Scientist: The target is the Gamma-butyrobetaine hydroxylase-like N-terminal domain-containing protein from Hyphomicrobiales.

Target sequence: MSEIWPTELSVSPDRRTLSVTFTDGARFALPAERMRVLSPSAEVQGHGPGQKITVPGKRDVAIRAVQPTGNYAVRIAFDDGHDTGIFTWTYLRQLGEEGEALFAAYEAELAEKGLSRDPGSPGDFGFPLSPGSCR

Starting minibinder: QRPLILYNVSEEGYYEPKLLDENGNILKRIRLPDPEYAESEEELEEFYKEFEKAKKELKEFKKERQ

Backbone model:
């Protein structure tokens, strides 16, 4: 429906979950890890098909900040320094509806590449591109 | 558009339930100590008690505006 908007966004007190309630009554609990590894930021999605980064080591990531951006999205910052993801209401809805399937695909990609969700695993130690950049 | 309730962490060390209008202006804000910095189980229990009060207060304030 073209008139679906969030009525409530809730960062859990432990910072591990963003819950979203929409005008049609649907409510989704989005794990911080899911949002982090599926971030819409170019740092994760790249510049075209096949350019996506399979981000390892985020099992324990937490939400650091949520900031409304315009009237269509939120910017979400994570405690690993990633803060460039702008999550539109449409994308949050997609993560709610399709997130389990998308995360399963992500887990399969990790396994195929010999990577892990666990912090300190191979490939987890990325570095910022510049002092002001987040990953 | 209807107001948005946002239960948010603050980079300044607070947990801040807020009611926003559709333009992002804060209509009401309740500031709680960040539970991540609680120094005892008693402080954490007090946080959740105050958090439940804050949720009720924001929802009632939102109803009064509709």
């Amino acid at each position: 429906m073209s008139e679906i908007w969030p009525t409530e966004l809730s960062v859990s007190p432990d910072r591990r979950t963003l819950s979203v309630t929409f005008t049609d009554g649907a409510r989704f609990a989005l794990p911080a890890e899911r949002m982090r590894v599926l971030s819409p930021s170019a740092e994760v999605q790249g510049h075209g098909p096949g350019q996506k980064i399979t981000v390892p080591g985020k099992r324990d990531v937490a939400i650091r900040a949520v900031q409304p951006t315009g009237n269509y999205a939120v910017r979400i910052a994570f405690d690993d320094g990633h803060d460039t993801g702008i999550f539109t209401w449409t994308y949050l809805r997609q993560l709610g509806e399709e997130g389990e399937a998308l995360f399963a695909a992500y887990e399969a990609e990790l396994a195929e590449k010999g990577l892990s969700r666990d912090p300190g695993s191979p490939g987890d130690f990325g570095f910022p591109l510049s002092p002001g950049s987040c990953r | 558009q209807r107001p948005l309730i946002l239960y948010n962490v603050s980079e300044e060390g607070y947990y801040e339930p807020k009611l926003l209008d559709e333009n992002g202006n804060i209509l009401k804000r309740i500031r709680l100590p960040d539970p991540e910095y609680a120094e005892s189980e008693e402080e954490l229990e007090e946080f959740y008690k105050e958090f439940e009060k804050a949720k009720k207060e924001l929802k009632e304030f939102k109803k009064e505006r509709q």

All structures and binding outcomes here are computed predictions, not measurements.

The first round is I5F. In the binder's first strand, Ile5 makes backbone hydrogen bonds with target Thr7 and Leu9 and rests against Glu8. Does the variant hold the target as well as before?

Colleague: Yes, and even better, by prediction, so it becomes the parent for further substitutions. Phe5 keeps the same contacts. Binder Asn8 gains contact with target Val11, while binder Tyr15 and Phe51 lose target Pro13. The flat ring may cover Glu8 better, though the contacts alone don't settle it.

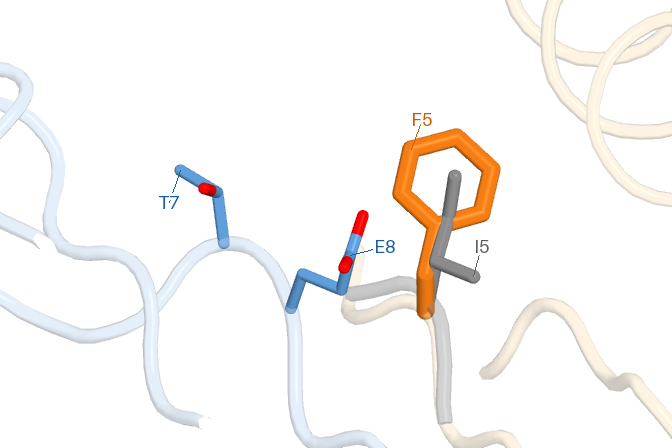
I5F beside target Thr7 and Glu8, with the old side chain gray, the new one orange and target residues blue. In every panel, a dashed line is a polar contact in that particular model; the text goes by what most predictions agree on, which may be fewer bonds.

Scientist: Binder Tyr7 lies over target Glu8 and Ser10, its backbone paired with Leu9 and Val11. What does Y7V do to affinity?

Colleague: It sharply reduces predicted affinity. Val7 keeps the backbone bonds and the Ser10 contact but no longer reaches Glu8. Valine suits a strand, so the likely cost is the surface the ring covered.

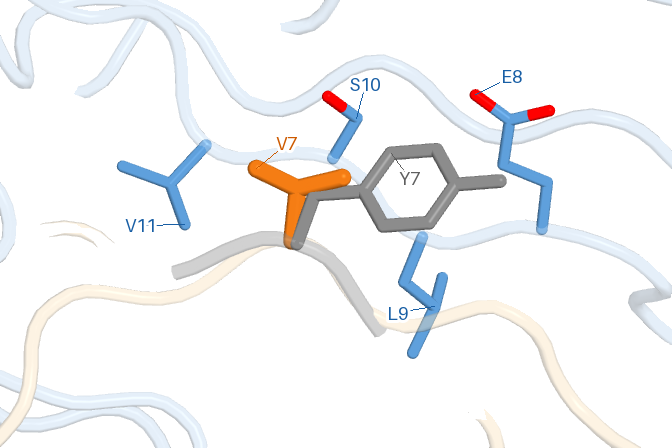
Y7V with target Glu8, Leu9, Ser10 and Val11.

Scientist: In the binder's second strand, Leu20 sits against target Pro68. Give a verdict on L20K: tighter, looser or the same?

Colleague: Much looser, as modelled. The variant has no reliable placement on the target, so its contacts are unknown. A charged lysine is probably a poor partner for the nonpolar proline ring.

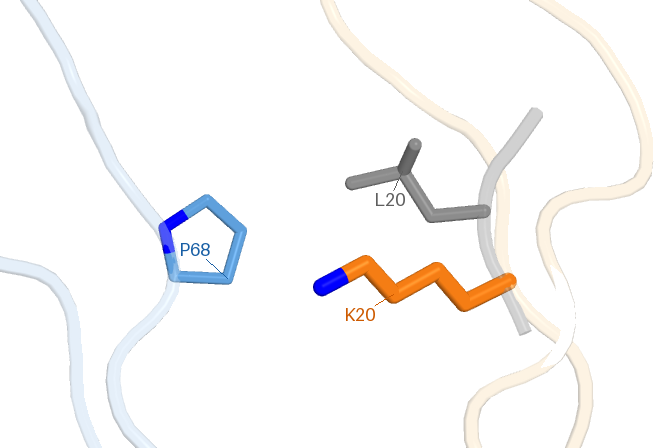
L20K near target Pro68, with the variant laid onto the parent's pose.

Scientist: F5M replaces the binder's ring over target Glu8, where the backbone pairs with Thr7 and Leu9. Is it an improvement over the parent?

Colleague: No, it's predicted to be a large step backward. Met5 keeps those contacts, and binder Tyr15 regains target Pro13, so the contacts don't explain the drop. Perhaps a flexible chain supports the pairing less well than a rigid ring.

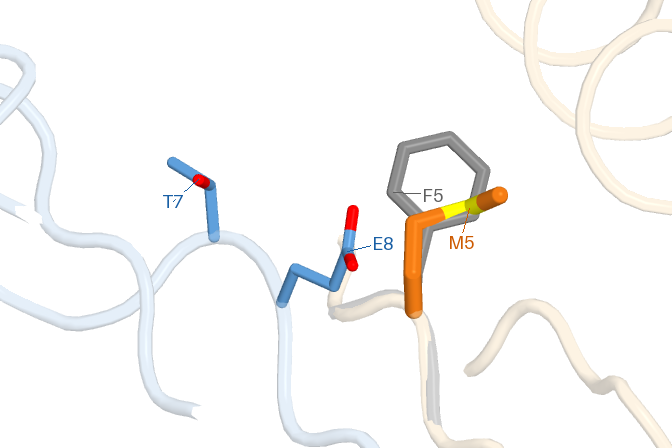
F5M with target Thr7 and Glu8.

Scientist: F5E swaps that same ring beside target Glu8 for glutamate. Does this variant hold on as well as the parent?

Colleague: No, it's expected to hold on less well. Binder Glu5 keeps the backbone bonds and packing but puts a negative charge near target Glu8. Binder Lys59 gains a salt bridge to Glu8, and binder Asn8 loses target Val11. Repulsion may contribute, but neutral methionine fares worse still, so losing the ring is the likelier common cause.

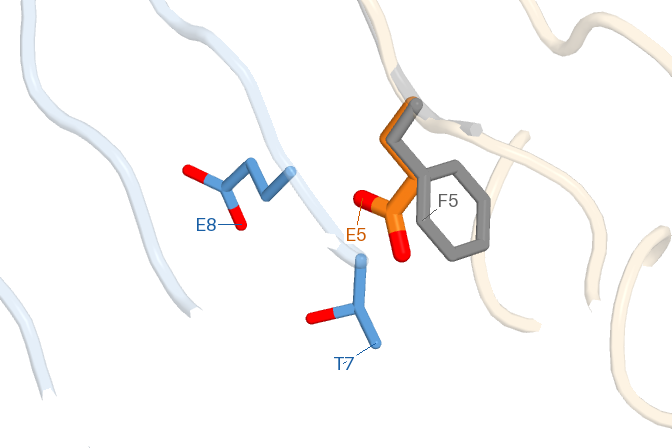
F5E with target Thr7 and Glu8.

Scientist: Lys18, in the binder's second strand, has no lasting contact with the target. What does K18M do to affinity?

Colleague: It raises predicted affinity, and this variant becomes the parent. Met18 has no lasting contact either. However, binder Val9 now meets target Val11 and binder Glu11 forms a salt bridge with target Arg64, while binder Asn8 loses Val11. The effect looks indirect, perhaps through the way the binder's strands settle.

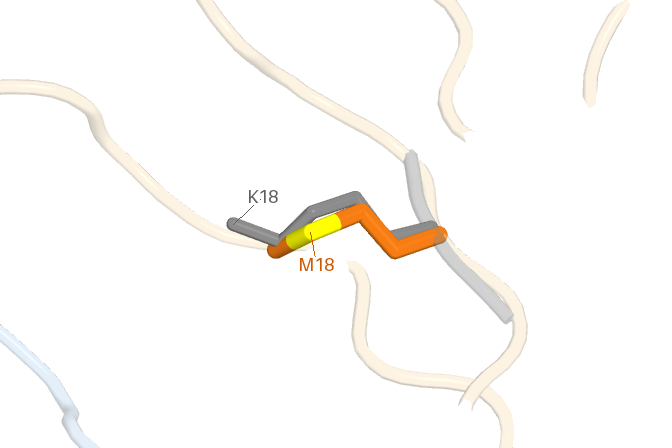
K18M, with no target residue close enough to draw.

Scientist: Binder Pro3, in the loop before the first strand, only grazes target Thr7. Is binding tighter, looser or the same with P3F?

Colleague: Tighter, by prediction, so Phe3 joins Phe5 and Met18 in the parent. It merely brushes target Pro6 and Thr7, too little to explain the gain. Removing proline may free the backbone leading into the strand.

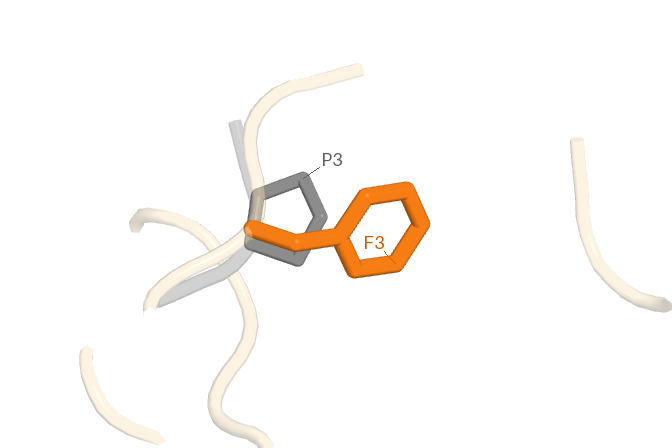
P3F, with no target residue near enough to show.

Scientist: Binder Pro35, in a loop, leans on target Pro13. Does P35D improve on the parent?

Colleague: No, the prediction is a step backward. Asp35 finds no stable partner on the target. Binder Leu4 loses target Leu9, and binder Glu36 loses its salt bridge to target Arg15. Binder Asn8 and Val9 gain contacts with target Val66, and binder Glu11 pairs with target Arg75. Losing the nonpolar contact between the prolines probably lets the binder shift to a poorer fit.

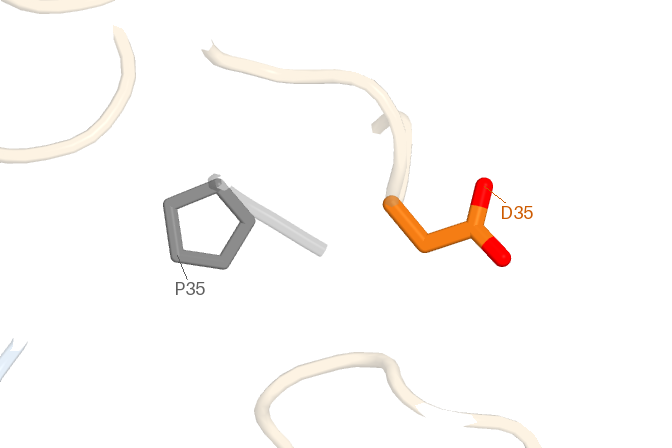
P35D, with the parent laid onto the new pose and no target residue close enough to draw.

Scientist: Leu6, in the binder's first strand, nestles against target Leu9 and Pro68. Does L6F hold on as well as before?

Colleague: Yes, about as well in the predictions, and the parent keeps leucine. Phe6 touches both residues and adds target Val66. This hydrophobic patch seems to have room for a ring without rewarding it.

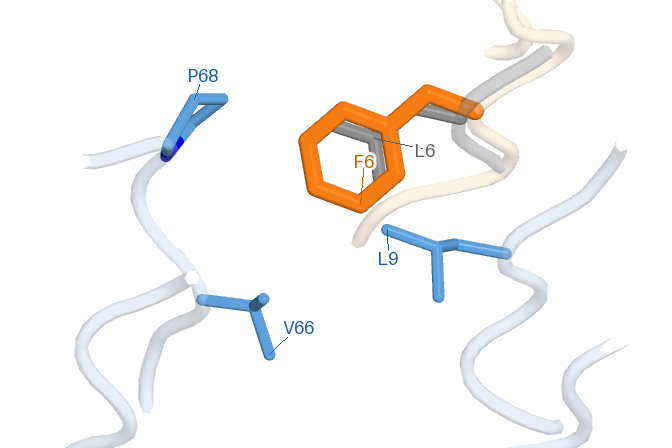
L6F with target Leu9, Val66 and Pro68.

Scientist: Y7Q replaces the binder tyrosine covering target Glu8 and Ser10. What does that do to affinity?

Colleague: It reduces computed affinity. Gln7 hydrogen-bonds to Glu8 and retains the Ser10 contact and backbone pairing, while binder Glu36 loses its bridge to target Arg15. Taken with valine, this suggests that the broad ring matters and a polar bond cannot fully replace it.

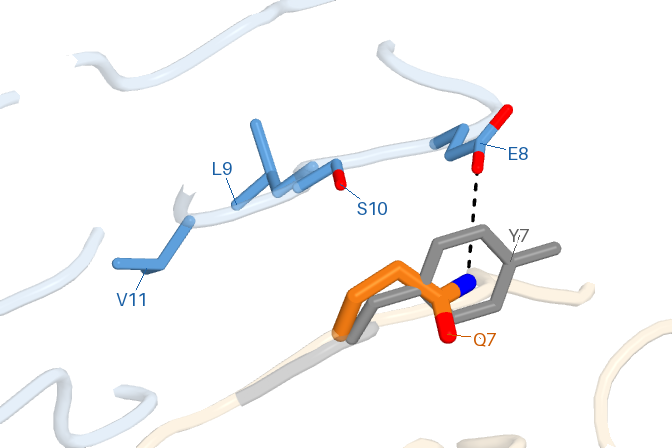
Y7Q with target Glu8, Leu9, Ser10 and Val11.

Scientist: L6I changes only the branching of the binder side chain touching target Leu9 and Pro68. Tighter, looser or the same?

Colleague: Looser, as modelled. Ile6 keeps Leu9 but misses Pro68, and binder Leu4 also loses target Leu9. Leucine and phenylalanine both span this patch, whereas branching next to the backbone seems to put the bulk where it can't.

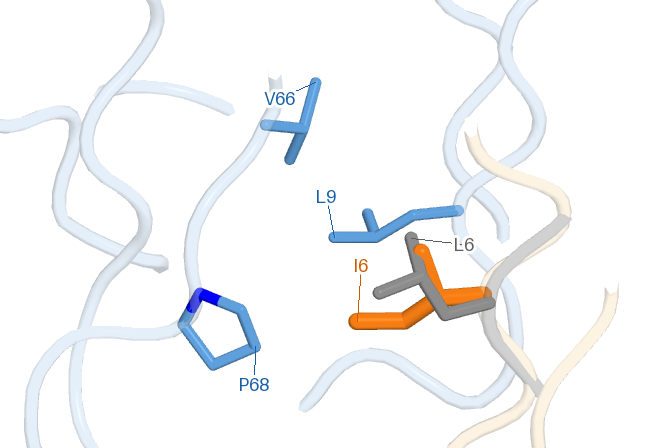
L6I with target Leu9, Val66 and Pro68.

Scientist: Further along that strand, binder Val9 touches target Val11 and Arg15. Is V9D an improvement?

Colleague: No, it's a large predicted setback. Asp9 stays against Arg15 and forms a salt bridge with it, but loses Val11. The bridge probably cannot repay the lost hydrophobic contact and the cost of stripping water from a carboxylate.

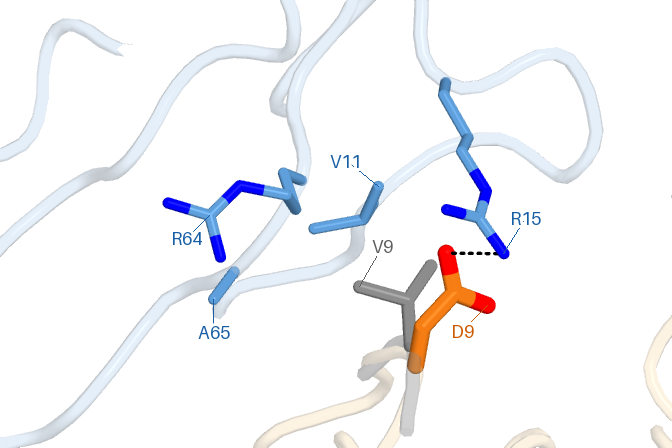
V9D with target Val11, Arg15, Arg64 and Ala65.

Scientist: Arg2, in the binder's opening loop, forms a salt bridge with target Glu3 and lies against Trp5. Does R2A hold on as well as the parent?

Colleague: No, its predicted hold is weaker. Ala2 keeps neither contact. Arginine offers a positive charge for the acid and a long side chain for the aromatic ring, and both may matter, since alanine removes them together.

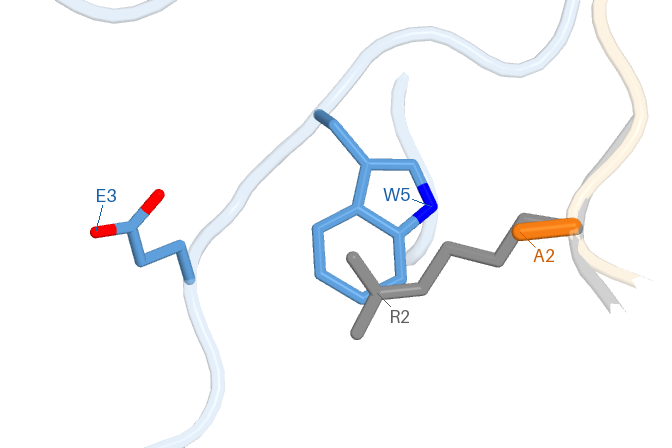
R2A with target Glu3 and Trp5.

Scientist: Binder Glu36, in a loop, makes a salt bridge with target Arg15. What does the charge reversal E36K do to affinity?

Colleague: It leaves predicted affinity about where it is, so the parent stands. Lys36 loses the bridge but still rests against Arg15. Perhaps surrounding water weakens this charge pair, and lysine can turn its tip away.

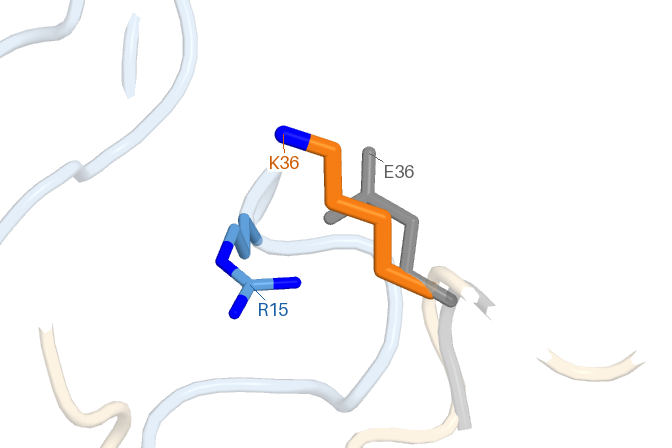
E36K with target Arg15.

Scientist: F5I restores the binder's starting residue in place of the ring over target Glu8. What's the verdict on binding?

Colleague: Looser, by prediction. Ile5 keeps the backbone bonds to target Thr7 and Leu9 but here loses Glu8, while binder Asn8 gains packing against target Val66. This agrees with the first round and supports a preference for an aromatic ring.

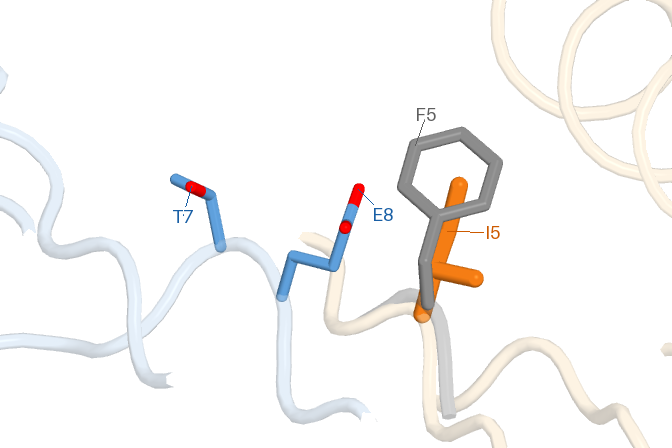
F5I with target Thr7 and Glu8.

Scientist: From the binder's second strand, Tyr15 hydrogen-bonds to the backbone of target Val11. Does Y15N improve on the parent?

Colleague: No, it's computed to be far worse. Asn15 makes no persistent target contact. Binder Asp34 also loses its bridge to target Arg15, and binder Pro35 comes off target Pro13. Asparagine is probably too short for the hydrogen bond, and the tyrosine ring may also brace that loop.

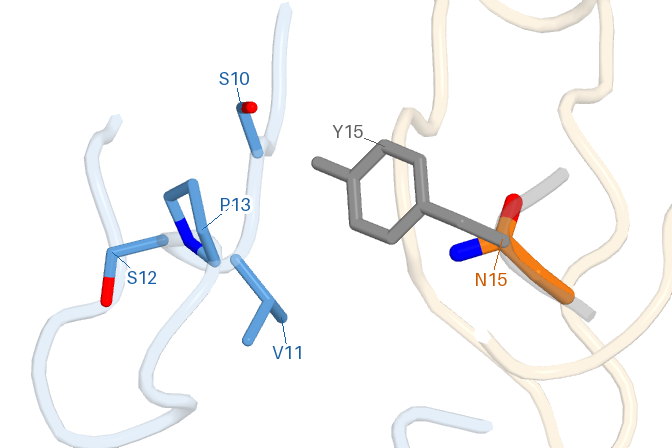
Y15N with target Ser10, Val11, Ser12 and Pro13.

Scientist: Binder Glu22, in a loop, just skims target Asn71. Does E22Y hold on as well as before?

Colleague: Yes, about as well, as modelled, and it isn't carried forward. Tyr22 lies against target Trp5, Asn71 and Trp89 and hydrogen-bonds to the Pro6 backbone. Binder Tyr15 also gains packing against target Val11. The contacts don't explain the lack of gain, though fixing a loop in place may offset them.

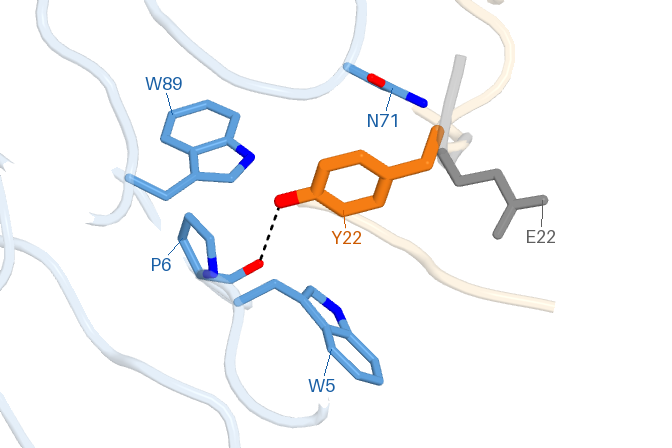
E22Y with target Trp5, Pro6, Asn71 and Trp89.

Scientist: Binder Phe3 has only glancing contact with target Pro6 and Thr7. What does F3R do to affinity?

Colleague: Predicted affinity stays about the same, so the parent keeps Phe3. Arg3 brushes the same residues. That such different side chains do similarly well suggests the earlier gain comes from removing proline.

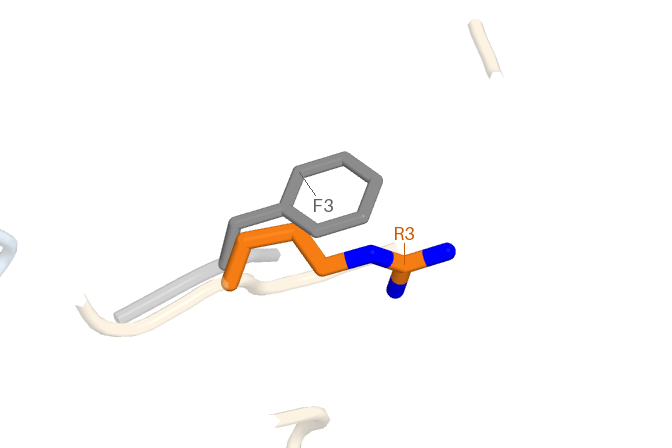
F3R, with no target residue close enough to draw.

Scientist: Which design is best overall?

Colleague: The one carrying I5F, K18M and P3F. It is predicted to bind far better than the starting design, and its interface is modelled with confidence.

Its sequence: QRFLFLYNVSEEGYYEPMLLDENGNILKRIRLPDPEYAESEEELEEFYKEFEKAKKELKEFKKERQ

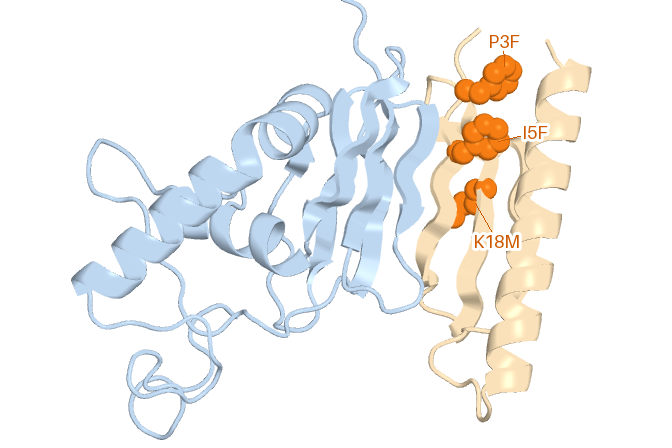
The whole final complex, with the target pale blue, the binder pale orange and the side chains changed by P3F, I5F and K18M as orange spheres.

Scientist: What does this target want from a binder?

Colleague: The predictions favor a binder strand that pairs with the backbone of target Thr7, Leu9 and Val11, with well-fitted side chains along it. They favor aromatic rings at binder positions 5 and 7, over target Glu8 and Ser10. Position 6 does best with a hydrophobic residue reaching both target Leu9 and Pro68. Nonpolar residues also suit binder position 9 against target Val11, and position 20 against target Pro68.

Around that strand, they favor binder Tyr15 reaching the target backbone, binder Arg2 against target Glu3 and Trp5, and binder Pro35 on target Pro13. Methionine at binder position 18 and replacing proline at 3 appear to help indirectly, while positions 22 and 36 tolerate the substitutions tried.

They argue against shrinking the key rings, branching next to the backbone at binder position 6, and putting charges at 5, 9, 20 or 35. In these predictions, a new salt bridge or hydrogen bond does not make up for lost packing along the paired strand.